User: The target is the phosphocarrier protein HPr from Clostridia: MVSKVVKVVNAEGLHMRPAGIVAKAAKDHPECEIMMKANGKDIKAKAVMQIMAAGIKKDTEVEIIVTGENEQAVLDEFVKMFEDGFGE

The starting nanobody, numbered sequentially rather than by an antibody scheme, is: DVQLVESGGGLVQPGGSLRLSCAASGFTSSDIALGWFRQAPGKEREFIGAILVAIDFTFYAVSVKGRFTISRDNSKNTLYLQMNSLRPEDTAVYYCAAGDPSNFLDPNGNHYWGQGTLVTVSS

Modelled complex:
């Protein structure tokens, strides 16, 4: 199990587009459990509706938690997506 | 202009299946959400599911997950809703919608809407 805290840089937060990118990436790693903690909520990264319900806005701190095969590489992939603002 | 035309609604028994179609045209960008909402009598419009076209990713409301499937035929510009294991509470007018991914879940958003197709699930 590995984790890192990232800050959301997107002006509109994790709206449906970045939320969908997170969920798609999480489903591409079925050997990993990928969780997020934000705004006092535990979020399954593969569940777009849970991400949207968390109300994650610009500058919100998100702890990304990865457990499984190649967990550090998978964590690094997710950290990079957040730091890049999901292409926004 | 964006146009959405639903078809395939009808009467079906509980436990049955039905496939809805939405002919969708006039889009100038692939950075859109295409999806389905429904409105039961006396209720507000409810999100069912959507595809994020730019990344080819589909997701669903909890109420229909595992029973409904969204698919798209790009060669025909058609969005489908396959509904299985239908229940009386699925009775509603079903709407195809297109809009900005940033606010697509809000049924009051500035989306493009079809005119709807009625699905009745009754024993």
């Amino acid at each position: 199990m590995v984790s890192k805290v990232v800050k959301v840089v997107n002006a509109e937060g994790l709206h449906m587009r970045p939320a969908g990118i997170v969920a798609k990436a999480a489903k591409d790693h079925p050997e990993c459990e990928i969780m997020m903690k934000a705004n006092g909520k535990d979020i399954k990264a593969k569940a777009v509706m849970q991400i949207m319900a968390a109300g994650i806005k610009k500058d919100t701190e998100v702890e990304i938690i990865v457990t499984g095969e190649n967990e550090q590489a998978v964590l690094d992939e997710f950290v990079k997506m957040f730091e890049d603002g999901f292409g926004e | 202009d964006v146009q959405l035309v639903e078809s395939g609604g009808g009467l079906v028994q509980p436990g049955g299946s039905l496939r809805l179609s939405c002919a969708a045209s006039g889009f100038t960008s692939s950075d859109i959400a295409l999806g389905w909402f429904r409105q039961a009598p006396g209720k507000e419009r409810e999100f069912i599911g959507a595809i994020l076209v730019a990344i080819d990713f589909t997701f669903y409301a909890v109420s229909v997950k595992g029973r409904f499937t969204i698919s798209r035929d790009n060669s025909k510009n058609t969005l489908y809703l396959q509904m299985n294991s239908l229940r009386p509470e699925d009775t509603a007018v079903y709407y195809c919608a297109a809009g900005d991914p940033s606010n697509f879940l809000d049924p009051n958003g500035n989306h493009y809407w079809g005119q709807g197709t009625l699905v009745t699930v009754s024993s």

Advisor: Every structure and outcome here is computed, and none is confirmed by experiment.

User: Do tryptophan in place of the binder's Leu52 and threonine in place of Ser102 gain affinity?

Advisor: No, predicted affinity falls sharply. Leu52 in CDR2 rests against target Met16, and Ser102 in CDR3 against target His15. The variant has no reliable pose, so crowding by tryptophan is only a guess.

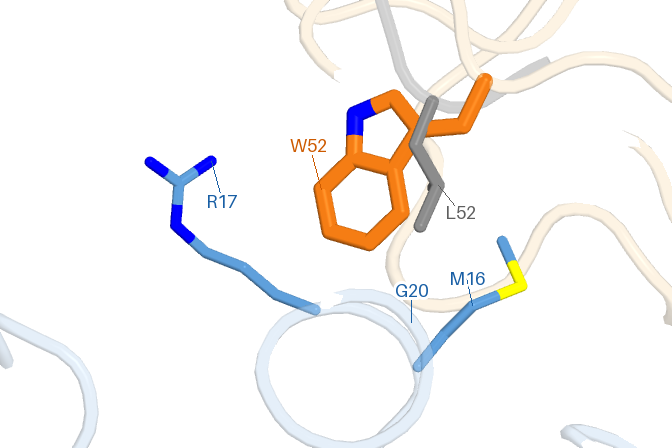
Tryptophan (orange) in place of Leu52 (gray), with target Met16, Arg17 and Gly20 (blue). The close-ups each come from a single predicted structure, whose polar contacts are dashed; a bond that most other predictions lack is treated as absent in the text.

User: Do alanine in place of Thr58 and lysine in place of Ser102 cost any binding?

Advisor: No, predicted binding improves, and this becomes the parent sequence. Lys102 keeps target His15 and reaches Glu12, whose negative charge may suit it. Position 58 in CDR2 makes no lasting contact either way, though it could contribute. Binder Phe57 leaves target Gly20.

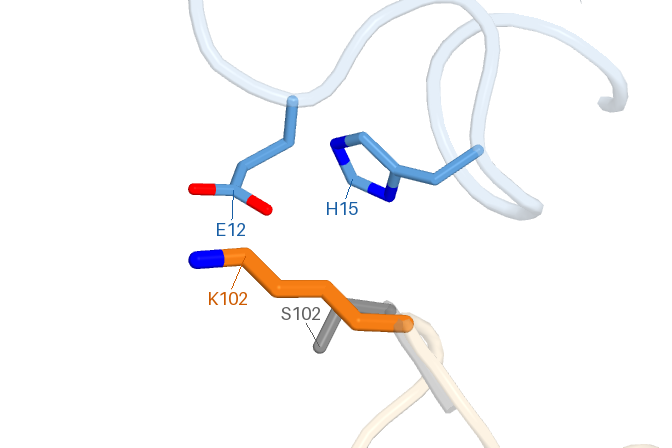
Lysine in place of Ser102, with target Glu12 and His15.

User: Do glutamine in place of Leu52 and glutamate in place of Lys102 affect binding at all?

Advisor: Yes, they greatly weaken it in the prediction, leaving no dependable pose. Glutamine may be too polar for target Met16, and glutamate may repel target Glu12.

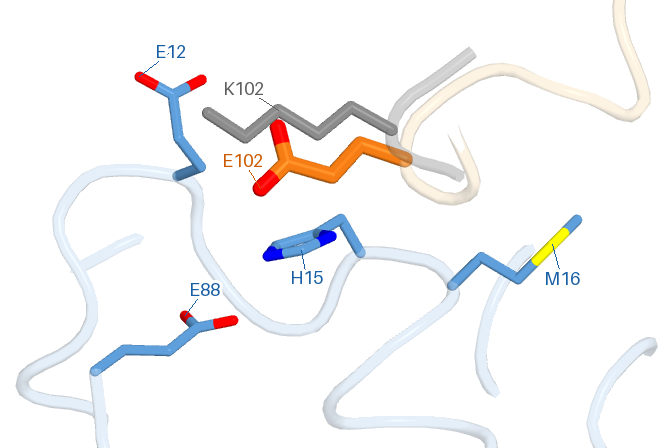
Glutamate in place of Lys102, overlaid on the parent's pose, with target Glu12 and His15.

User: With isoleucine in place of both Leu52 and Phe104, is binding predicted to be stronger?

Advisor: No, it appears weaker. Ile52 still meets target Met16, but Ile104 in CDR3 hardly reaches it. Losing the ring's contact may outweigh the gains: binder Lys102 forms a salt bridge with target Glu12, and binder Phe57 meets target Gly20 and Val48.

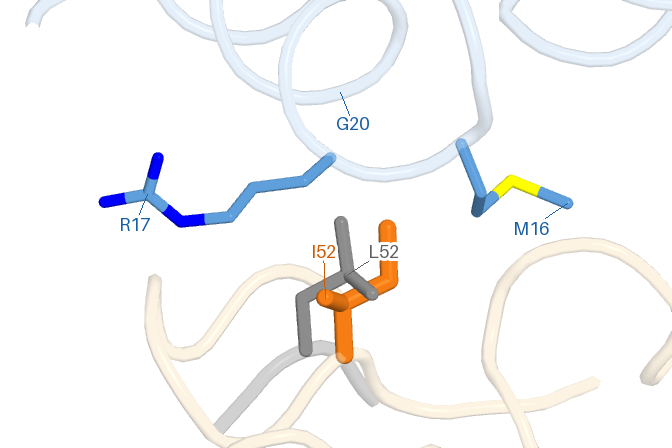
Isoleucine in place of Leu52, with target Met16, Arg17 and Gly20.

User: Would you expect phenylalanine in place of Leu52 and tyrosine in place of Pro101 to destabilise the complex?

Advisor: Yes, severe destabilisation is predicted. Phe52 keeps target Met16 and adds Gly20, while CDR3 position 101 trades target Met16 for Arg17. Binder Ile55 loses its backbone hydrogen bond to target Lys24, suggesting that the larger rings shift the fit.

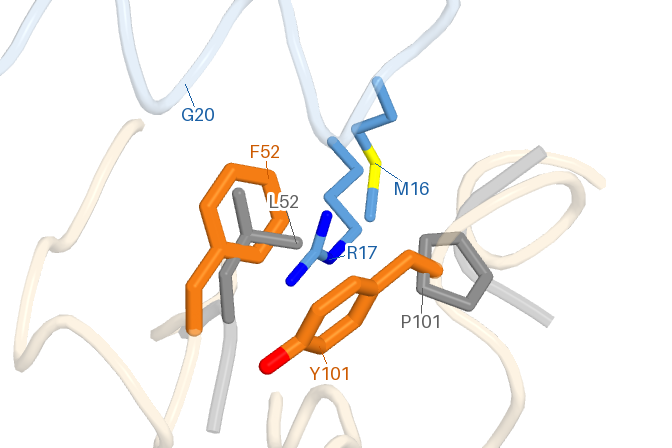
Phenylalanine in place of Leu52 and tyrosine in place of Pro101, with target Met16, Arg17 and Gly20.

User: True or false: with glutamate in place of Ile55 and proline in place of Leu105, binding falls below the parent's.

Advisor: True, predicted binding is far poorer, with no trustworthy pose. Ile55 in CDR2 covers target Gly20 and Ile21, and Leu105 in CDR3 touches target Met16, Met49 and Met52. Charge probably suits the first nonpolar patch badly, and proline may distort the loop at the second.

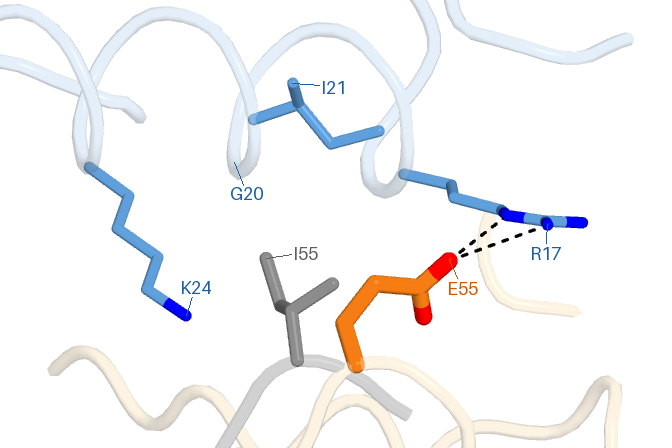
Glutamate in place of Ile55, with target Gly20, Ile21 and Lys24.

User: Are isoleucine in place of Leu52 and tyrosine in place of Phe59 gain-of-affinity replacements?

Advisor: No, modelled affinity drops steeply, and the pose is uncertain. In the parent, Leu52 meets target Met16, and CDR2's Phe59 lies against target Met16, Val48 and Met49. Tyrosine's hydroxyl may be costly to bury there.

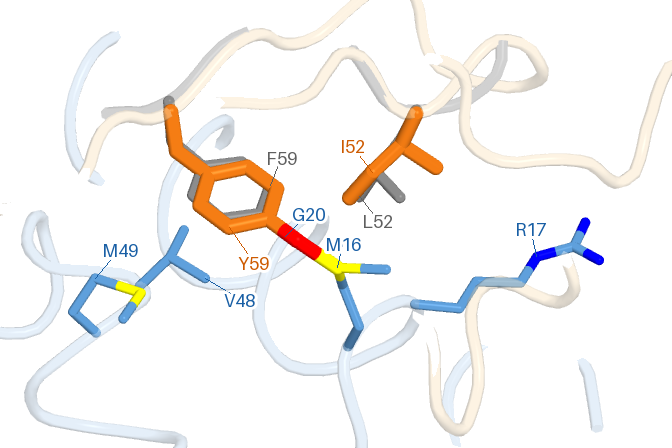
Tyrosine in place of Phe59 and isoleucine in place of Leu52, with target Met16, Val48 and Met49.

User: Is there a cost to threonine in place of Ile55 and phenylalanine in place of Leu105?

Advisor: Yes, much of the predicted binding is lost, and no clear pose emerges. Threonine offers target Ile21 less nonpolar surface, and a rigid ring may fit the target's methionines poorly.

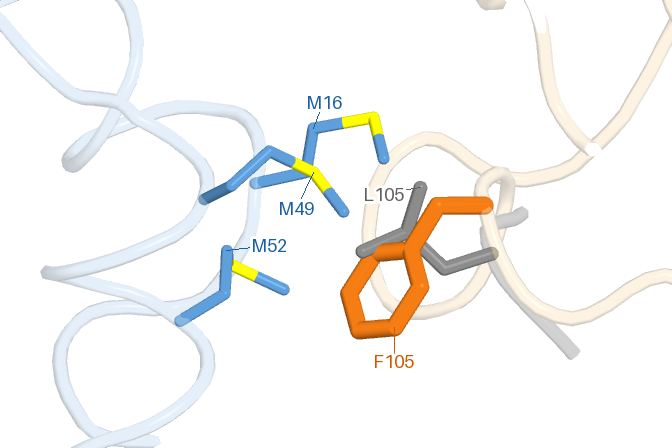
Phenylalanine in place of Leu105, with target Met16, Met49 and Met52.

User: Do proline in place of Asp31 and glycine in place of Lys102 do anything to binding?

Advisor: Yes, they are predicted to weaken it. Position 31 in CDR1 loses its salt bridge to target Arg17, while Gly102 gives up target Glu12 and only grazes His15. New contacts apparently fail to compensate: binder Ala33 with target Met16, and binder Leu52 and Pro101 with Arg17.

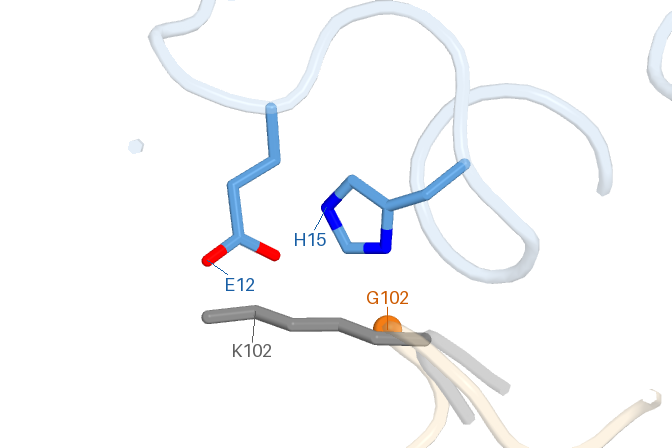
Glycine in place of Lys102, with target Glu12 and His15.

User: Is the variant with glycine in place of Lys102 and methionine in place of Leu105 predicted to bind more strongly?

Advisor: No, it appears to bind more weakly. Gly102 again loses target Glu12 and most contact with His15. Met105 keeps target Met16 and Met49 but misses Met52. Either loss could matter.

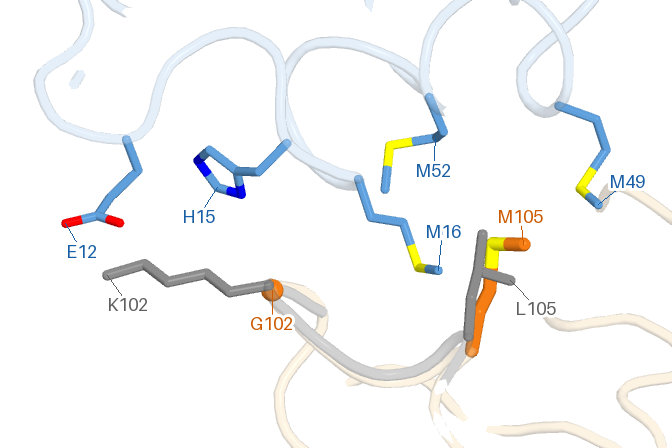
Methionine in place of Leu105 and glycine in place of Lys102, with target Glu12, His15, Met16, Met49 and Met52.

User: Would aspartate in place of Ser30 and isoleucine in place of Leu52 destabilise the complex?

Advisor: No, it is predicted to be more stable, and both enter the parent sequence. Position 30 in CDR1 has no persistent contact before or after, and Ile52 keeps target Met16. Binder Lys102 gains a salt bridge to target Glu12, as in round four, so isoleucine may subtly adjust the fit, though its effect is not isolated.

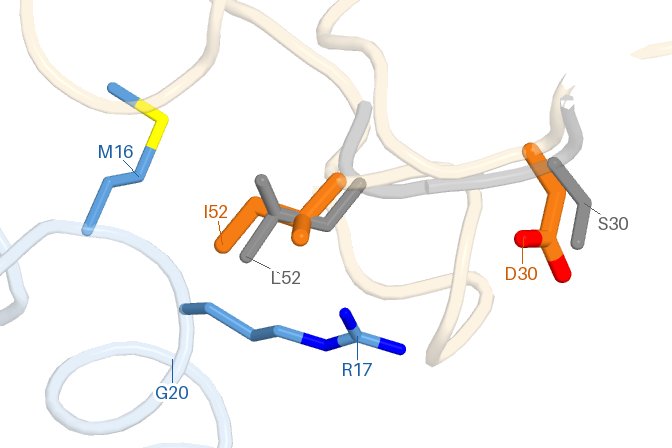
Isoleucine in place of Leu52 and aspartate in place of Ser30, with target Met16, Arg17 and Gly20.

User: True or false: with isoleucine in place of Phe57 and glycine in place of Leu105, the nanobody binds less well.

Advisor: True, far less well by prediction, without a credible pose. Phe57 in CDR2 spans target Ala23, Lys24 and Lys27. Isoleucine probably covers less of that helix, while glycine leaves no side chain for the target's methionines.

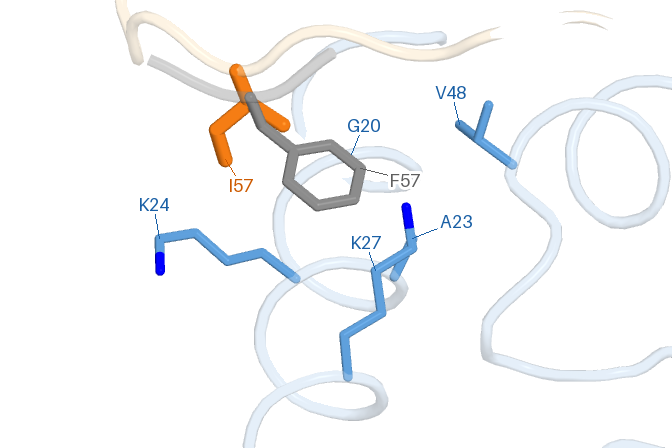
Isoleucine in place of Phe57, with target Ala23, Lys24 and Lys27.

User: Do aspartate in place of Ala54 and alanine in place of Gly109 raise affinity?

Advisor: No, computed affinity is about the same, so the parent stays. Ala54 in CDR2 only brushes target Arg17, whereas Asp54 lies against it and forms a salt bridge. Position 109 in CDR3 has no regular target contact as either glycine or alanine.

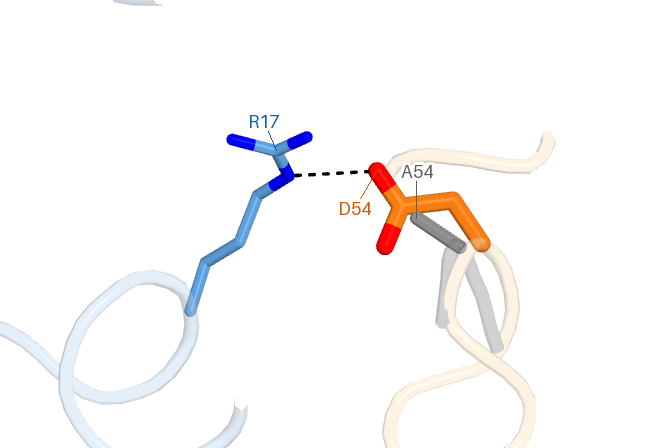
Aspartate in place of Ala54, with target Arg17.

User: Does aspartate in place of Ala54 cost anything alongside serine in place of Asn103?

Advisor: No, predicted binding holds, though neither is kept. The bridge to target Arg17 reappears, binder Phe57 meets target Gly20, and CDR3 position 103 still lacks a lasting contact. Binder Asp31 already pairs with Arg17, so a second acid may add little.

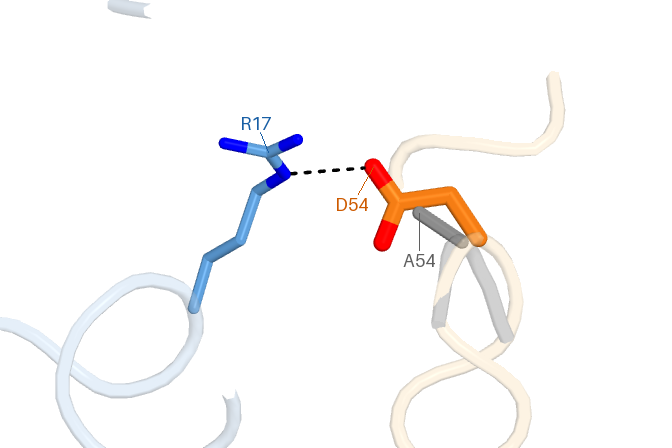
Aspartate in place of Ala54, with target Arg17.

User: Do leucine in place of Ile52 and threonine in place of Lys102 change binding at all?

Advisor: Yes, modelled binding weakens greatly. Leu52 still meets target Met16, but binder Pro101 no longer does. Short, uncharged Thr102 loses the salt bridge and scarcely reaches target Glu12 or His15, which plausibly contributes.

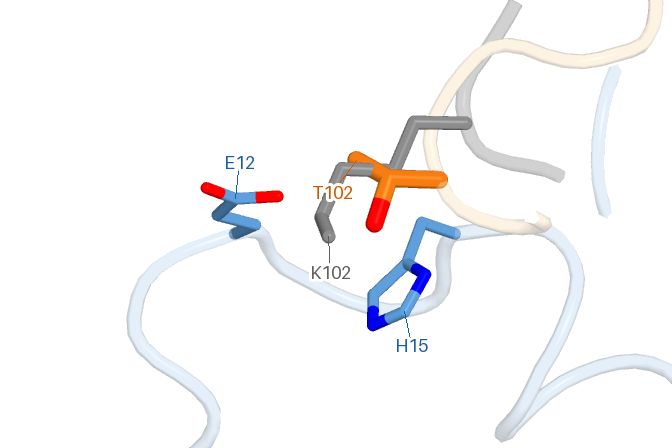
Threonine in place of Lys102, with target Glu12 and His15.

User: Is stronger binding predicted with tryptophan in place of Ala54 and tyrosine in place of Phe59?

Advisor: No, it appears much weaker, with no settled pose. Tryptophan may crowd target Arg17. Both rounds with Tyr59 fare badly, consistent with an unwelcome hydroxyl near target Val48 and Met49, but neither tests it alone.

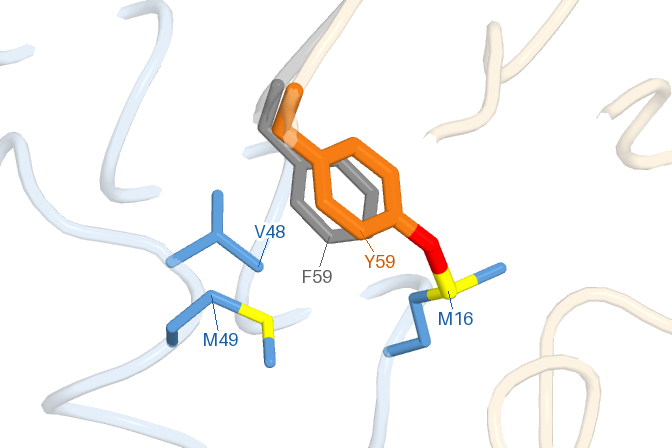
Tyrosine in place of Phe59, with target Met16, Val48 and Met49.

User: Would you expect alanine in place of Gly109 and asparagine in place of His111 to destabilise the complex?

Advisor: No, stabilisation is predicted, and both join the parent sequence. Neither CDR3 position consistently touches the target before or after, so contacts do not explain the gain.

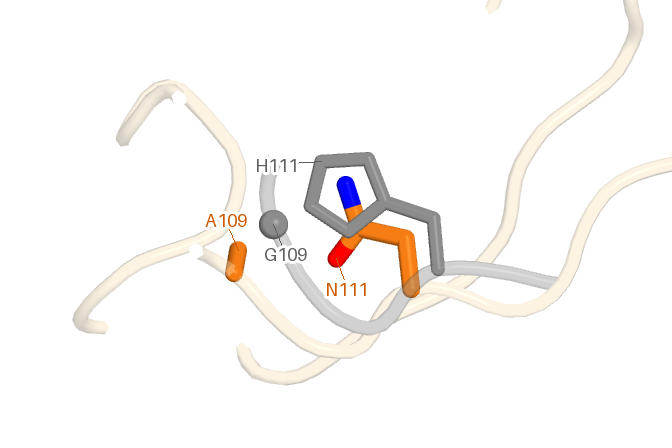
Alanine in place of Gly109 and asparagine in place of His111, with no target residue close enough to show.

User: True or false: threonine in place of Phe57 and leucine in place of Pro101 leave binding below the parent's.

Advisor: True, predicted binding is weaker. Thr57 merely skims target Gly20 and Lys24, losing the ring's coverage of the helix, and binder Lys102 leaves target His15. These losses seem to outweigh Leu101 reaching target Arg17 as well as Met16, and a new backbone hydrogen bond from binder Ala58 to target Lys27.

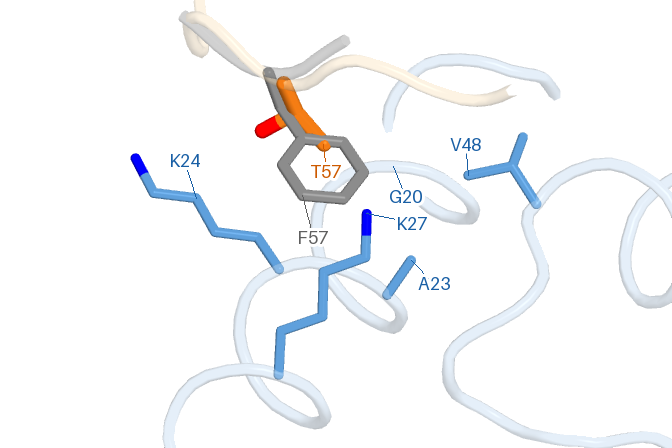
Threonine in place of Phe57, with target Gly20, Ala23, Lys24 and Lys27.

User: Are asparagine in place of Asp31 and glycine in place of Leu105 gain-of-affinity replacements?

Advisor: No, predicted affinity is greatly reduced. Uncharged Asn31 loses the salt bridge and only brushes target Arg17. Leu105 rests on target Met16 and Met49 in the parent, whereas Gly105, with no side chain, just grazes Met16. Binder Pro101 also leaves target Met16, so lost charge pairing and lost nonpolar contact may both contribute.

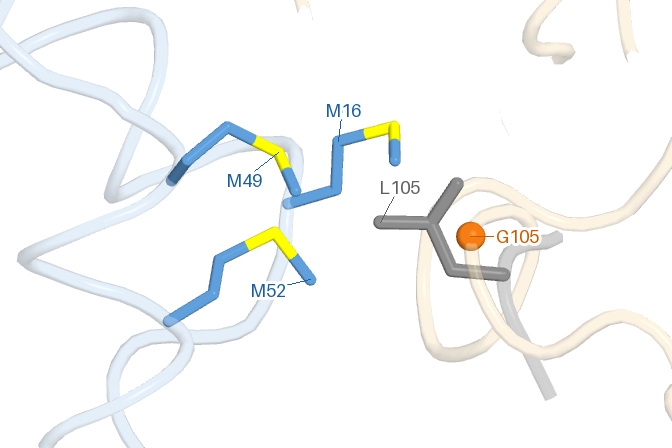
Glycine in place of Leu105, with target Met16, Met49 and Met52.

User: Which design is best overall, and what does this target want?

Advisor: The best carries Asp30, Ile52, Ala58, Lys102, Ala109 and Asn111. It is predicted to bind far better than the start, with moderate confidence in its interface: DVQLVESGGGLVQPGGSLRLSCAASGFTSDDIALGWFRQAPGKEREFIGAIIVAIDFAFYAVSVKGRFTISRDNSKNTLYLQMNSLRPEDTAVYYCAAGDPKNFLDPNANNYWGQGTLVTVSS

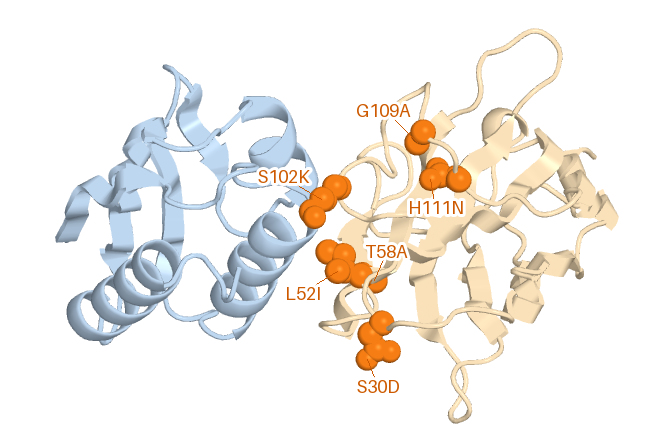
The final complex, with the target pale blue, the binder pale orange and the changed side chains as orange spheres.

The predictions favor nonpolar side chains around target Met16, supplied by binder Ile52, Phe59, Pro101, Phe104 and Leu105. Phe59, Leu105 and framework Phe47 also cover target Met49. Along the target helix from Gly20 to Lys27, they favor binder Ile55, with its backbone hydrogen bond, and an aromatic ring at 57.

They also favor complementary charges: binder Asp31 against target Arg17, and binder Lys102 beside target Glu12 and His15, although the final model lacks the Glu12 salt bridge. A second acid near Arg17 brings no evident benefit.

Because replacements come in pairs, the cautions are inferences. The predictions disfavor large rings or a polar group at binder position 52, polar residues at 55, tyrosine at 59, smaller side chains at 57 and 104, and giving up Asp31, Pro101, Lys102 or Leu105.